Minibinder variants against a histidine phosphatase family protein from Pseudomonadota

Target sequence: MIFSLLRHGDTGHSGFRGRLDDPLTALGWQQMEQSVALWRGDRILCSPRERCQRFAKNMATRLRLPLTVDERFSELDFGLWEGHTAAELIQKDPQTLAAFWRDPWQHPPPEGETLEHFCERVEAGWIELGQQCAGQTVLLITHGGVIRLLHHRLNQTRRSDFLTYPVPHGSLHVVNDWTKNESHPA

Starting binder sequence: GPRWEGDILILRIPTRDDDGNLVIVTVIATRDGDIITLRFRFLGHTVRVKIKKSKLDPATEIETLAAFAWALINIVQDSGHDITAEPKDN

Folding the sequences together gives this model.
Amino acid sequence: MIFSLLRHGDTGHSGFRGRLDDPLTALGWQQMEQSVALWRGDRILCSPRERCQRFAKNMATRLRLPLTVDERFSELDFGLWEGHTAAELIQKDPQTLAAFWRDPWQHPPPEGETLEHFCERVEAGWIELGQQCAGQTVLLITHGGVIRLLHHRLNQTRRSDFLTYPVPHGSLHVVNDWTKNESHPA
Amino acid sequence: GPRWEGDILILRIPTRDDDGNLVIVTVIATRDGDIITLRFRFLGHTVRVKIKKSKLDPATEIETLAAFAWALINIVQDSGHDITAEPKDN
């Protein structure tokens, strides 16, 4: 069983974009195309956000593969931070931003999703995917937060390292190459 | 741990570059009146952010600045853009 995770490409925005439904830029599309140029497999899954789903539908049609849209692989809901940059929030509400980065497990974005809920839904989706797609080669098109979470859980990294795992736009992560853990949940 | 030495605070933040290599980002904070300026370079990008000191809790100032440094490092890596910001007059 082979799982690959693709972060959506550039959207032309920086800052906290979770539930906001940004489209890809032309560069973002190109980033994703380059990353999956040699990918072959049995099925594609994606987040419902346009920046994931639009590309996933195009790719699935071209490759004649089944596509599943799964809300459980959506990005963290940043609540009131949606549409703002970190630099803006540093000016407006520095203490709330600092609390999140110091300990995101205890201090969610205001009116946003807790990391506990985020982990619960992503892990539930991941476990079900592993059960339903046994023996298959699968591509999941998703977000930086989801990929960081899965990397953290599957490699048993420290909670303090969660936010620092690099996931550039359009990057492809082959879970089976993560040598510390199983390639999918038990 | 980190402390102000005069008007300079040095924060050394371990992280990973785009290749996954462990690196240390040196973030320099300077203070002048009510303005603290955070500066660093990471992945070929420059960050300079000015913060009103009066908006910070003095009891947790250094922890807060370290948290901002962590946030800005991640955002530079995620966005690939330079960051320059100053307090607004409102």
């Amino acid at each position: 069983m082979i799982f690959s995770l693709l972060r959506h490409g550039d959207t032309g925005h920086s800052g906290f974009r979770g539930r906001l439904d940004d489209p890809l830029t032309a560069l973002g599309w190109q980033q994703m195309e380059q990353s999956v140029a040699l990918w072959r497999g049995d099925r594609i899954l994606c987040s419902p956000r346009e920046r994931c789903q639009r590309f996933a539908k195009n790719m699935a049609t071209r490759l004649r593969l089944p596509l599943t849209v799964d809300e459980r692989f959506s990005e963290l809901d940043f609540g009131l931070w949606e549409g703002h940059t970190a630099a803006e929030l540093i000016q407006k509400d520095p203490q709330t931003l600092a609390a999140f980065w110091r300990d995101p497990w205890q201090h969610p974005p205001p009116e946003g999703e807790t990391l506990e809920h985020f982990c619960e839904r992503v892990e539930a989706g991941w476990i079900e995917l592993g059960q339903q797609c046994a023996g298959q080669t699968v591509l999941l098109i998703t977000h930086g937060g989801v990929i960081r979470l899965l990397h953290h859980r599957l490699n048993q990294t420290r909670r303090s390292d969660f936010l620092t795992y690099p996931v550039p736009h359009g990057s492809l992560h082959v879970v089976n190459d993560w040598t510390k853990n199983e390639s999918h949940p038990a | 741990g980190p402390r102000w030495e005069g008007d300079i605070l040095i924060l050394r933040i371990p992280t990973r570059d785009d290749d996954g290599n462990l690196v240390i980002v040196t973030v320099i904070a300077t203070r002048d009146g009510d303005i603290i300026t955070l500066r660093f370079r990471f992945l070929g990008h420059t960050v300079r952010v000015k913060i009103k000191k009066s908006k910070l809790d003095p009891a947790t100032e250094i922890e807060t600045l370290a948290a901002f440094a962590w946030a800005l490092i991640n955002i530079v890596q995620d966005s690939g853009h330079d960051i320059t910001a100053e307090p607004k007059d409102n």

The site centred on a largely helical stretch of the target, from A86 to R102, where I90, P94, L97, A98 and W101 offered a nonpolar surface. The 90-residue binder laid its helix across this surface, with F68, A71 and L72 facing it, while binder V49 and I51 reached target I90 from a strand. To one side, binder W70 met target T164, binder R16 met target P166, and binder D78 formed salt bridges with target R7 and R148.

All structures and outcomes here were computed, and none was tested in the laboratory. Each mutant was compared with the template, meaning the best design up to that point.

Mutant 1. A to L at position 85 weakened predicted binding. In the template, this small residue on a binder strand rested against target A87. The mutant could not be placed reliably on the target, so the contacts of the leucine were unknown. One reading is that the two surfaces came too close here to admit a larger side chain.

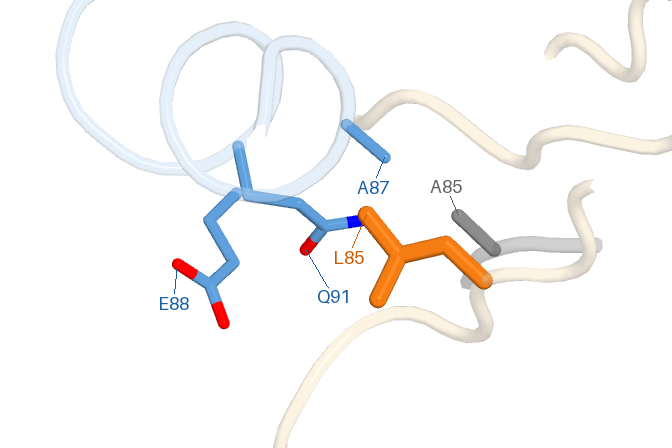
A to L at binder position 85 near target A87, E88 and Q91, with the old side chain in gray, the new one in orange and target residues in blue. Here and below, any dashes link polar atoms that lie close in one sampled model; the text goes by what most predictions agree on, which may be fewer bonds.

Mutant 2. R to L at position 16, together with E to D at position 63, produced a large predicted loss. Binder R16 had lain against target P166, and binder E63 had only grazed target R102. No dependable binding geometry emerged for the mutant. Removing the long, charged arginine or shortening the acidic side chain could each have mattered, and their effects could not be separated.

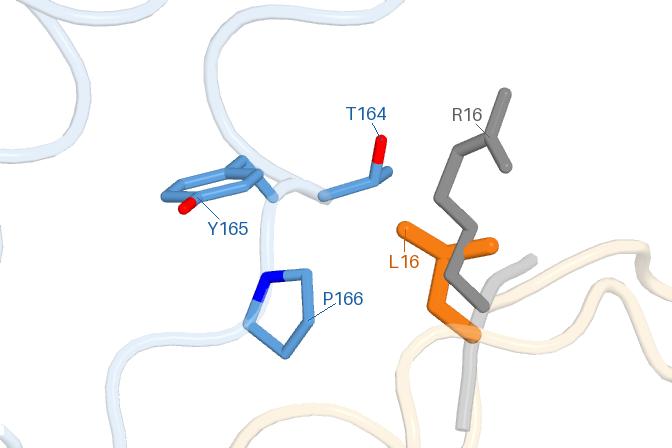
R to L at binder position 16, with target T164, Y165 and P166.

Mutant 3. N to M at position 74 scored level with the template and was not kept. On the binder helix, N74 had touched target W101. Methionine held that contact and extended to target L163 and T164, while binder W70 also reached L163. A flexible, nonpolar side chain apparently fitted here, but the extra contact brought no predicted advantage.

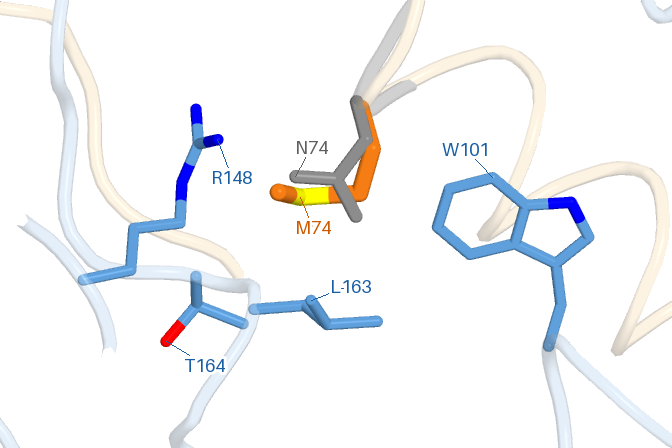
N to M at binder position 74, with target W101, R148, L163 and T164.

Mutant 4. With I to R at position 51 and E to N at position 86, the modelled interface deteriorated sharply. Binder I51 had made a hydrophobic contact with target I90, whereas binder E86, in a loop, had scarcely reached target Q91. The mutant's placement was too uncertain to read contacts from. A charge forced against a nonpolar surface was a plausible cause, although the arginine was not tested alone.

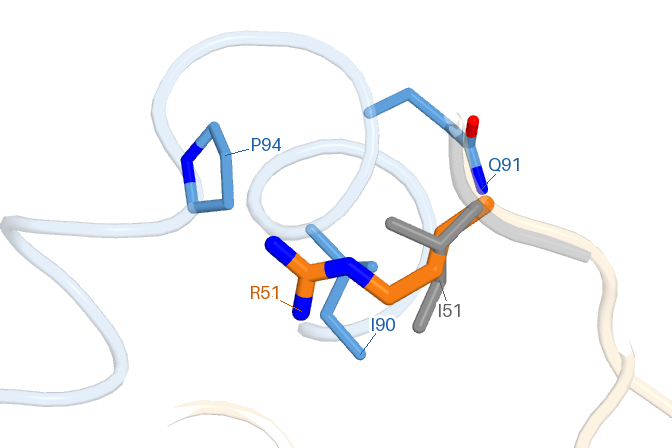
I to R at binder position 51, with the mutant overlaid on the template's pose beside target I90, Q91 and P94.

Mutant 5. V to R at position 49 made predicted binding much weaker. Binder V49 sat on the same strand as I51 and also leaned on target I90. Again no trustworthy complex was obtained, but this time a single mutation was responsible. Arginine was probably too long and too polar for a space that had held a compact, strand-favoring valine.

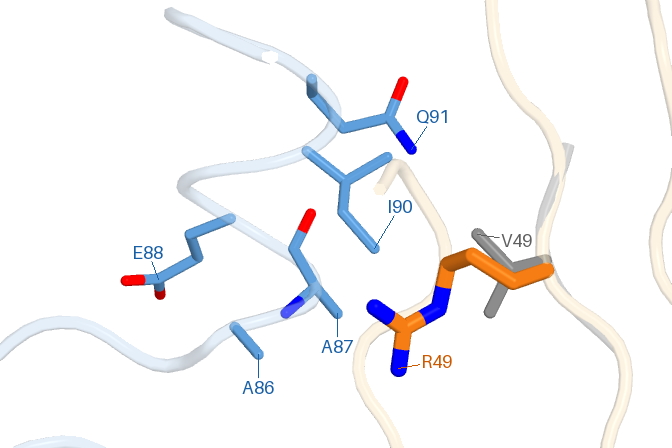
V to R at binder position 49, with the mutant overlaid on the template's pose beside target A86, A87, I90 and Q91.

Mutant 6. F to L at position 68 gave a large predicted gain, and this mutant became the template. From the binder helix, leucine touched the same target residues as phenylalanine had: I90, P94, L97 and A98. Elsewhere, binder T64 gained a hydrogen bond to target Q95, and binder V49 and H81 met target A87 and G12, respectively. Backbone hydrogen bonds from binder K50 to target Q91 and from binder D78 to target H169 were lost. Since the partners of position 68 were unchanged, the likely explanation was shape, with a smaller, branched side chain settling into the patch more easily than a flat ring.

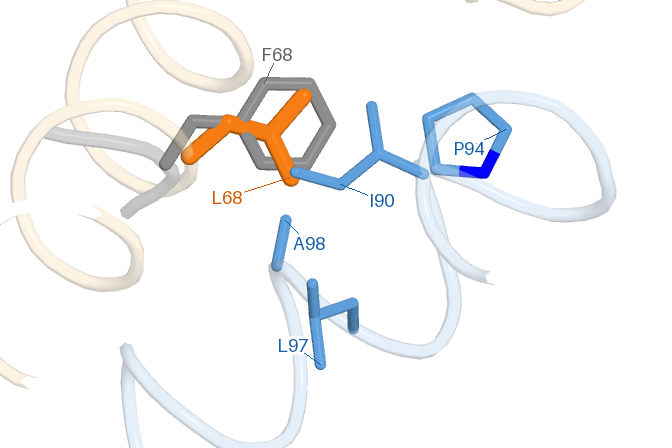
F to L at binder position 68, with target I90, P94, L97 and A98.

Mutant 7. D to V at position 18 and I to Q at position 75 together improved the modelled interface, and both were carried forward. In a binder loop, D18 had rested on target P168, which valine only brushed. On the helix, binder I75 had contacted target F16, A86 and W101. Glutamine instead lay against target G15, T85 and A86 and hydrogen-bonded to the backbone of A86. Binder R16, A71 and L72 also picked up contacts with target P166, L97 and A86, respectively. An amide able to pair with exposed backbone may have suited this spot, but neither mutation could be credited alone.

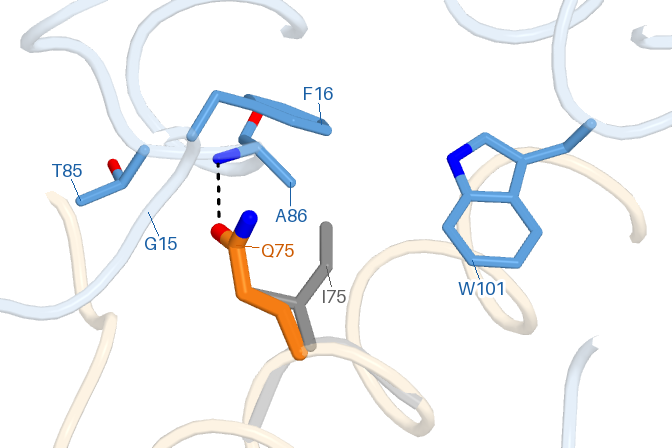
I to Q at binder position 75, with target G15, F16, T85, A86 and W101.

Mutant 8. K to Q at position 55, combined with L to R at position 56, scored below the template. Both binder loop residues had touched target P94, and K55 had also hydrogen-bonded to the backbone of target K92. Neither replacement held a consistent contact. Binder I51 lost target P94 as well, and binder V49 lost target A87 and I90. New hydrogen bonds from binder K50 and Q75 appeared not to make up for the looser hold around the proline.

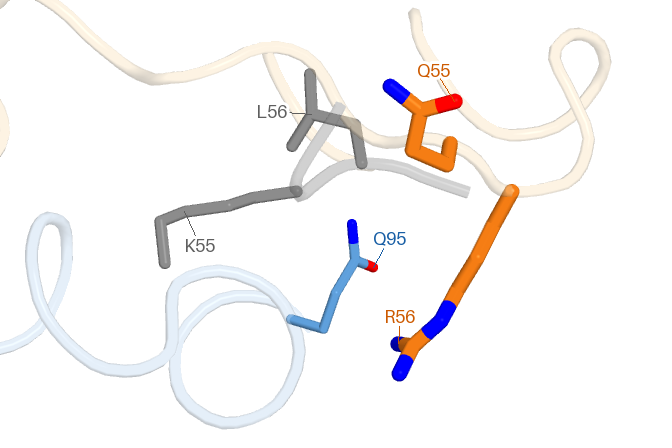
K to Q at binder position 55 and L to R at position 56, with the template overlaid on the mutant's pose near target Q95.

Mutant 9. K to Q at position 55, this time with I to L at position 83, left predicted binding essentially unchanged, and the template stayed. Binder Q55 preserved both the hydrogen bond to the backbone of target K92 and the contact with P94. On a binder strand, L83 settled against target T85, which isoleucine had only skimmed. The tolerance of glutamine here suggested that the arginine at position 56 had been the main liability in mutant 8.

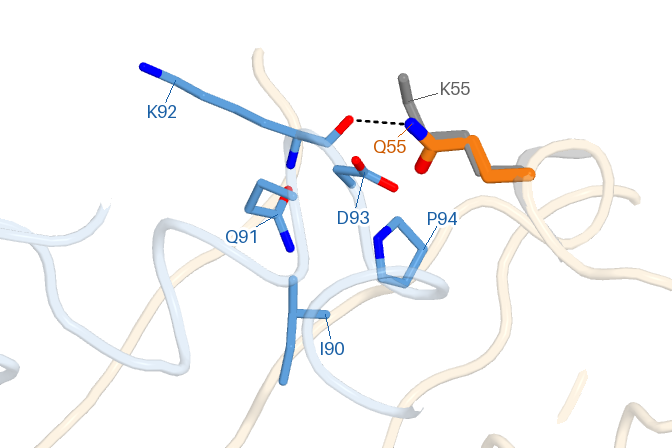
K to Q at binder position 55, with the target stretch from I90 to P94.

Mutant 10. L to Y at position 68 was inferior by the score. Binder L68 had spanned target I90, P94, L97 and A98, whereas tyrosine retained only I90 and P94. Binder V49 and I51 also lost nonpolar contacts, although K50 and Q75 gained hydrogen bonds. As with the starting phenylalanine, an aromatic ring seemed to fit this patch less well than leucine.

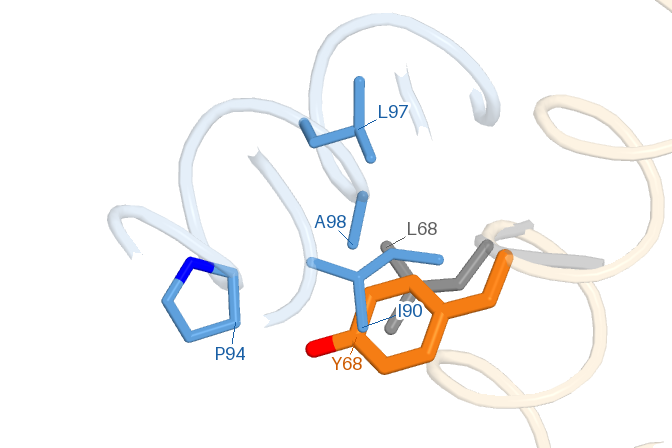
L to Y at binder position 68, with target I90, P94, L97 and A98.

Mutant 11. W to S at position 70 strengthened predicted binding and was adopted into the template. On the binder helix, tryptophan had touched target W101 and T164, and serine kept only W101. Binder K50 gained a backbone hydrogen bond to target Q91 and binder Q75 one to the backbone of target A87, while binder V49 and I51 gave up nonpolar contacts. The same shifts had accompanied the losses in mutants 8 and 10, so the contacts did not explain the gain. Removing a bulky ring may simply have let the helix sit more comfortably.

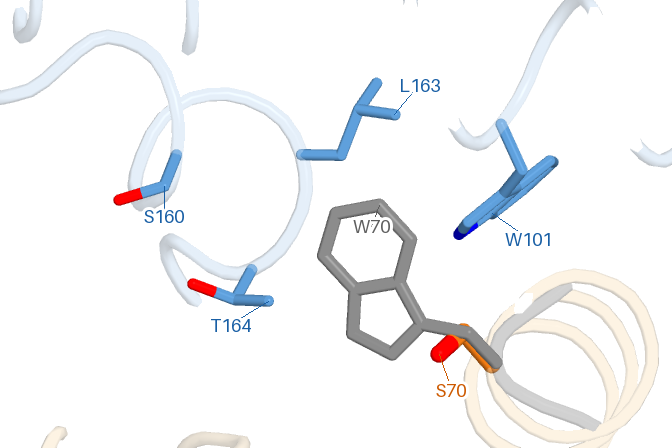
W to S at binder position 70, with target W101, S160, L163 and T164.

Mutant 12. E to R at position 63, with L to V at position 72, scored far below the template. Binder E63 had by now formed a salt bridge with target R102, and arginine put a like charge in its place, making little contact. Binder L72 had pressed against target A87 and I90, which the shorter valine hardly reached. Binder K55 and L56 also came away from target P94. Both charge repulsion and thinner hydrophobic packing were possible causes.

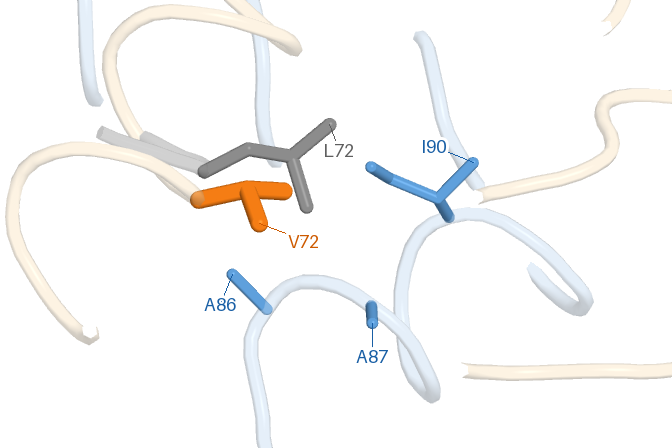
L to V at binder position 72, with target A86, A87 and I90.

Mutant 13. E to Q at position 63 made no appreciable difference to the score and was not retained. The neutral glutamine gave up the salt bridge and kept only a glancing contact with target R102. That bridge therefore seemed dispensable. By inference, the large loss in mutant 12 came from the added positive charge, the shortened side chain at binder position 72, or both.

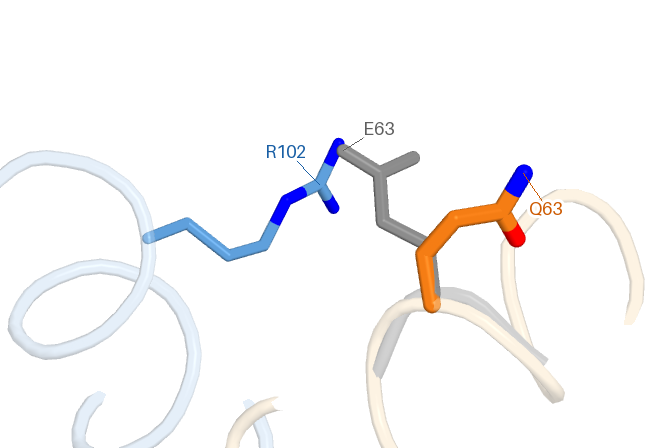
E to Q at binder position 63, with target R102.

Mutant 14. L to Y at position 68, now in the template carrying S70, caused a large predicted loss. Tyrosine touched target I90, P94 and A98 and hydrogen-bonded to the backbone of P94, but again lacked leucine's contact with target L97. Binder K55 and L56 lost their hold on P94. Neither the new hydrogen bond nor a salt bridge from binder D78 to target R148 compensated, which reinforced the view that the ring was too bulky for this patch.

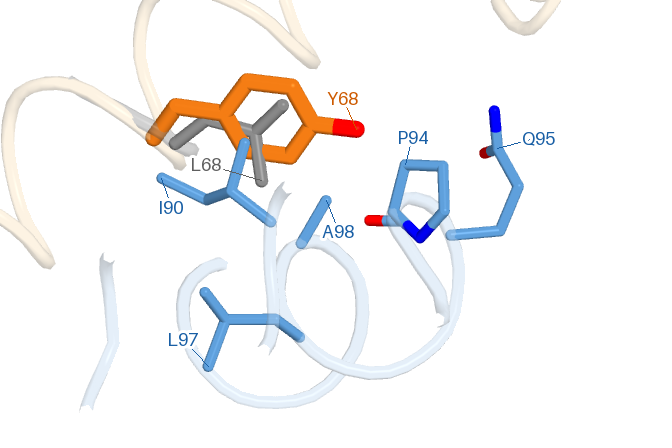
L to Y at binder position 68, with target I90, P94, Q95, L97 and A98.

Mutant 15. After D to E at position 57, predicted binding was about the same, and the template was unchanged. In a binder loop, D57 had been almost out of reach of target Q95. The longer glutamate lay against it, and a backbone hydrogen bond formed between the two residues. Such polar contacts at the rim may be worth little because water can satisfy the same groups.

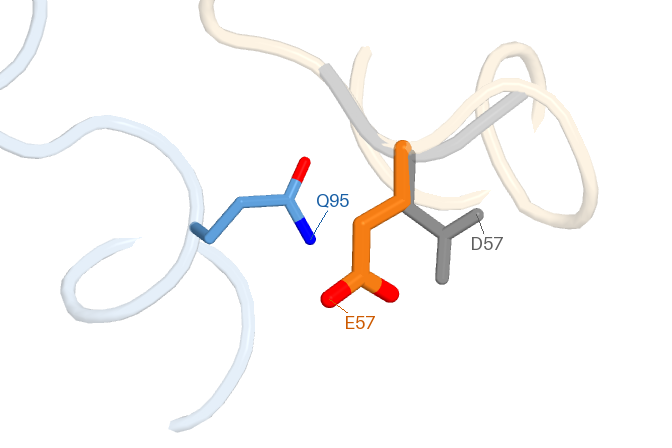
D to E at binder position 57, with target Q95.

Mutant 16. R to E at position 16, paired with Q to Y at position 75, made the modelled interface deteriorate badly. Binder R16 had rested on target P166, which glutamate only grazed. Binder Q75 had touched target T85 and hydrogen-bonded to the backbone of A86 and A87. Tyrosine traded those bonds for one to target S14 and lay against S14, G15 and A86. Binder A71 and L72 also lost target L97 and A87, respectively. The ring may have disturbed the seating of the helix, but the charge reversal could also have contributed.

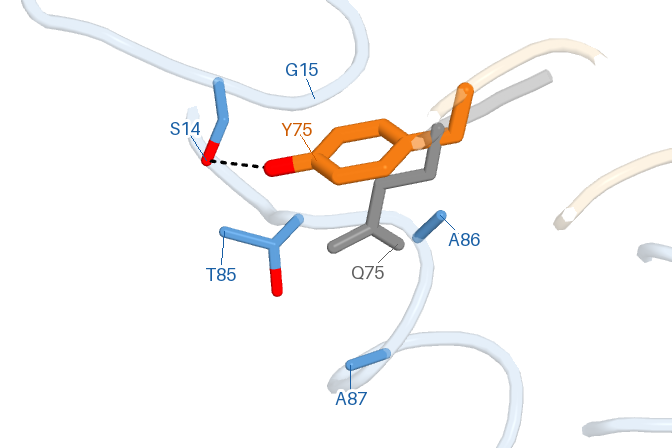
Q to Y at binder position 75, with target S14, G15, T85, A86 and A87.

Mutant 17. A to S at position 71 was on a par with the template by the score and was not carried forward. Serine kept alanine's contacts with target L97 and W101 and added a hydrogen bond to W101, while binder K55 gained a contact with target Q91. The new bond may have just repaid the cost of taking a hydroxyl group out of water.

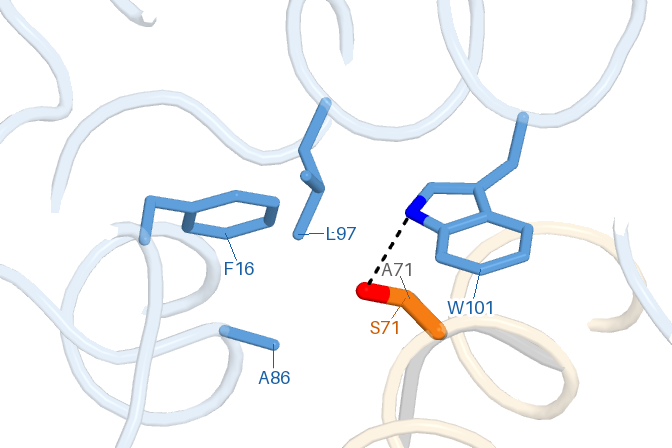
A to S at binder position 71, with target F16, A86, L97 and W101.

The best design overall was mutant 11, which carried D to V at position 18, F to L at position 68, W to S at position 70 and I to Q at position 75. It scored far above the starting binder, and its interface was predicted with confidence.

Final binder sequence: GPRWEGDILILRIPTRDVDGNLVIVTVIATRDGDIITLRFRFLGHTVRVKIKKSKLDPATEIETLAALASALINQVQDSGHDITAEPKDN

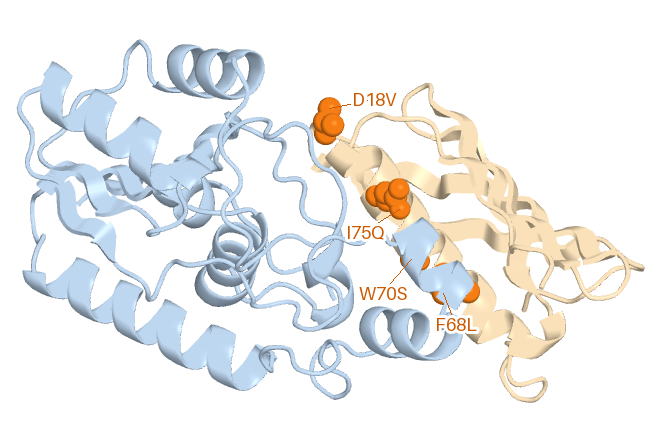
The whole final complex, with the target in pale blue, the binder in pale orange and the side chains that differ from the start as orange spheres.

The predictions favored a binder that covered the target's nonpolar patch with moderately sized aliphatic side chains. The clearest preference was for leucine at binder position 68, against target I90, P94, L97 and A98, where both phenylalanine and tyrosine were inferior. Around it, binder I51 and L72 covered target I90, and binder L56 covered P94. Next to target W101, small residues were favored: serine over tryptophan at binder position 70, and either alanine or serine at 71.

At the polar margins, the favored design used binder Q75 to pair with the backbone of target A86 and A87, although that mutation was only assessed together with V18. It also used binder T64 to hydrogen-bond with target Q95 and R102, and binder D78 to form a salt bridge with target R7. Binder R16 against target P166 appeared worth keeping, with the caveat that both mutants lacking it carried a second mutation. Binder positions 55, 57, 63, 74 and 83 each tolerated a substitution without predicted benefit, so added contact alone was a poor guide.

The predictions argued against aromatic rings at binder position 68, arginine at 49 and leucine at 85. On the weaker evidence of paired mutations, they also argued against arginine at 51, 56 or 63, valine at 72 and tyrosine at 75.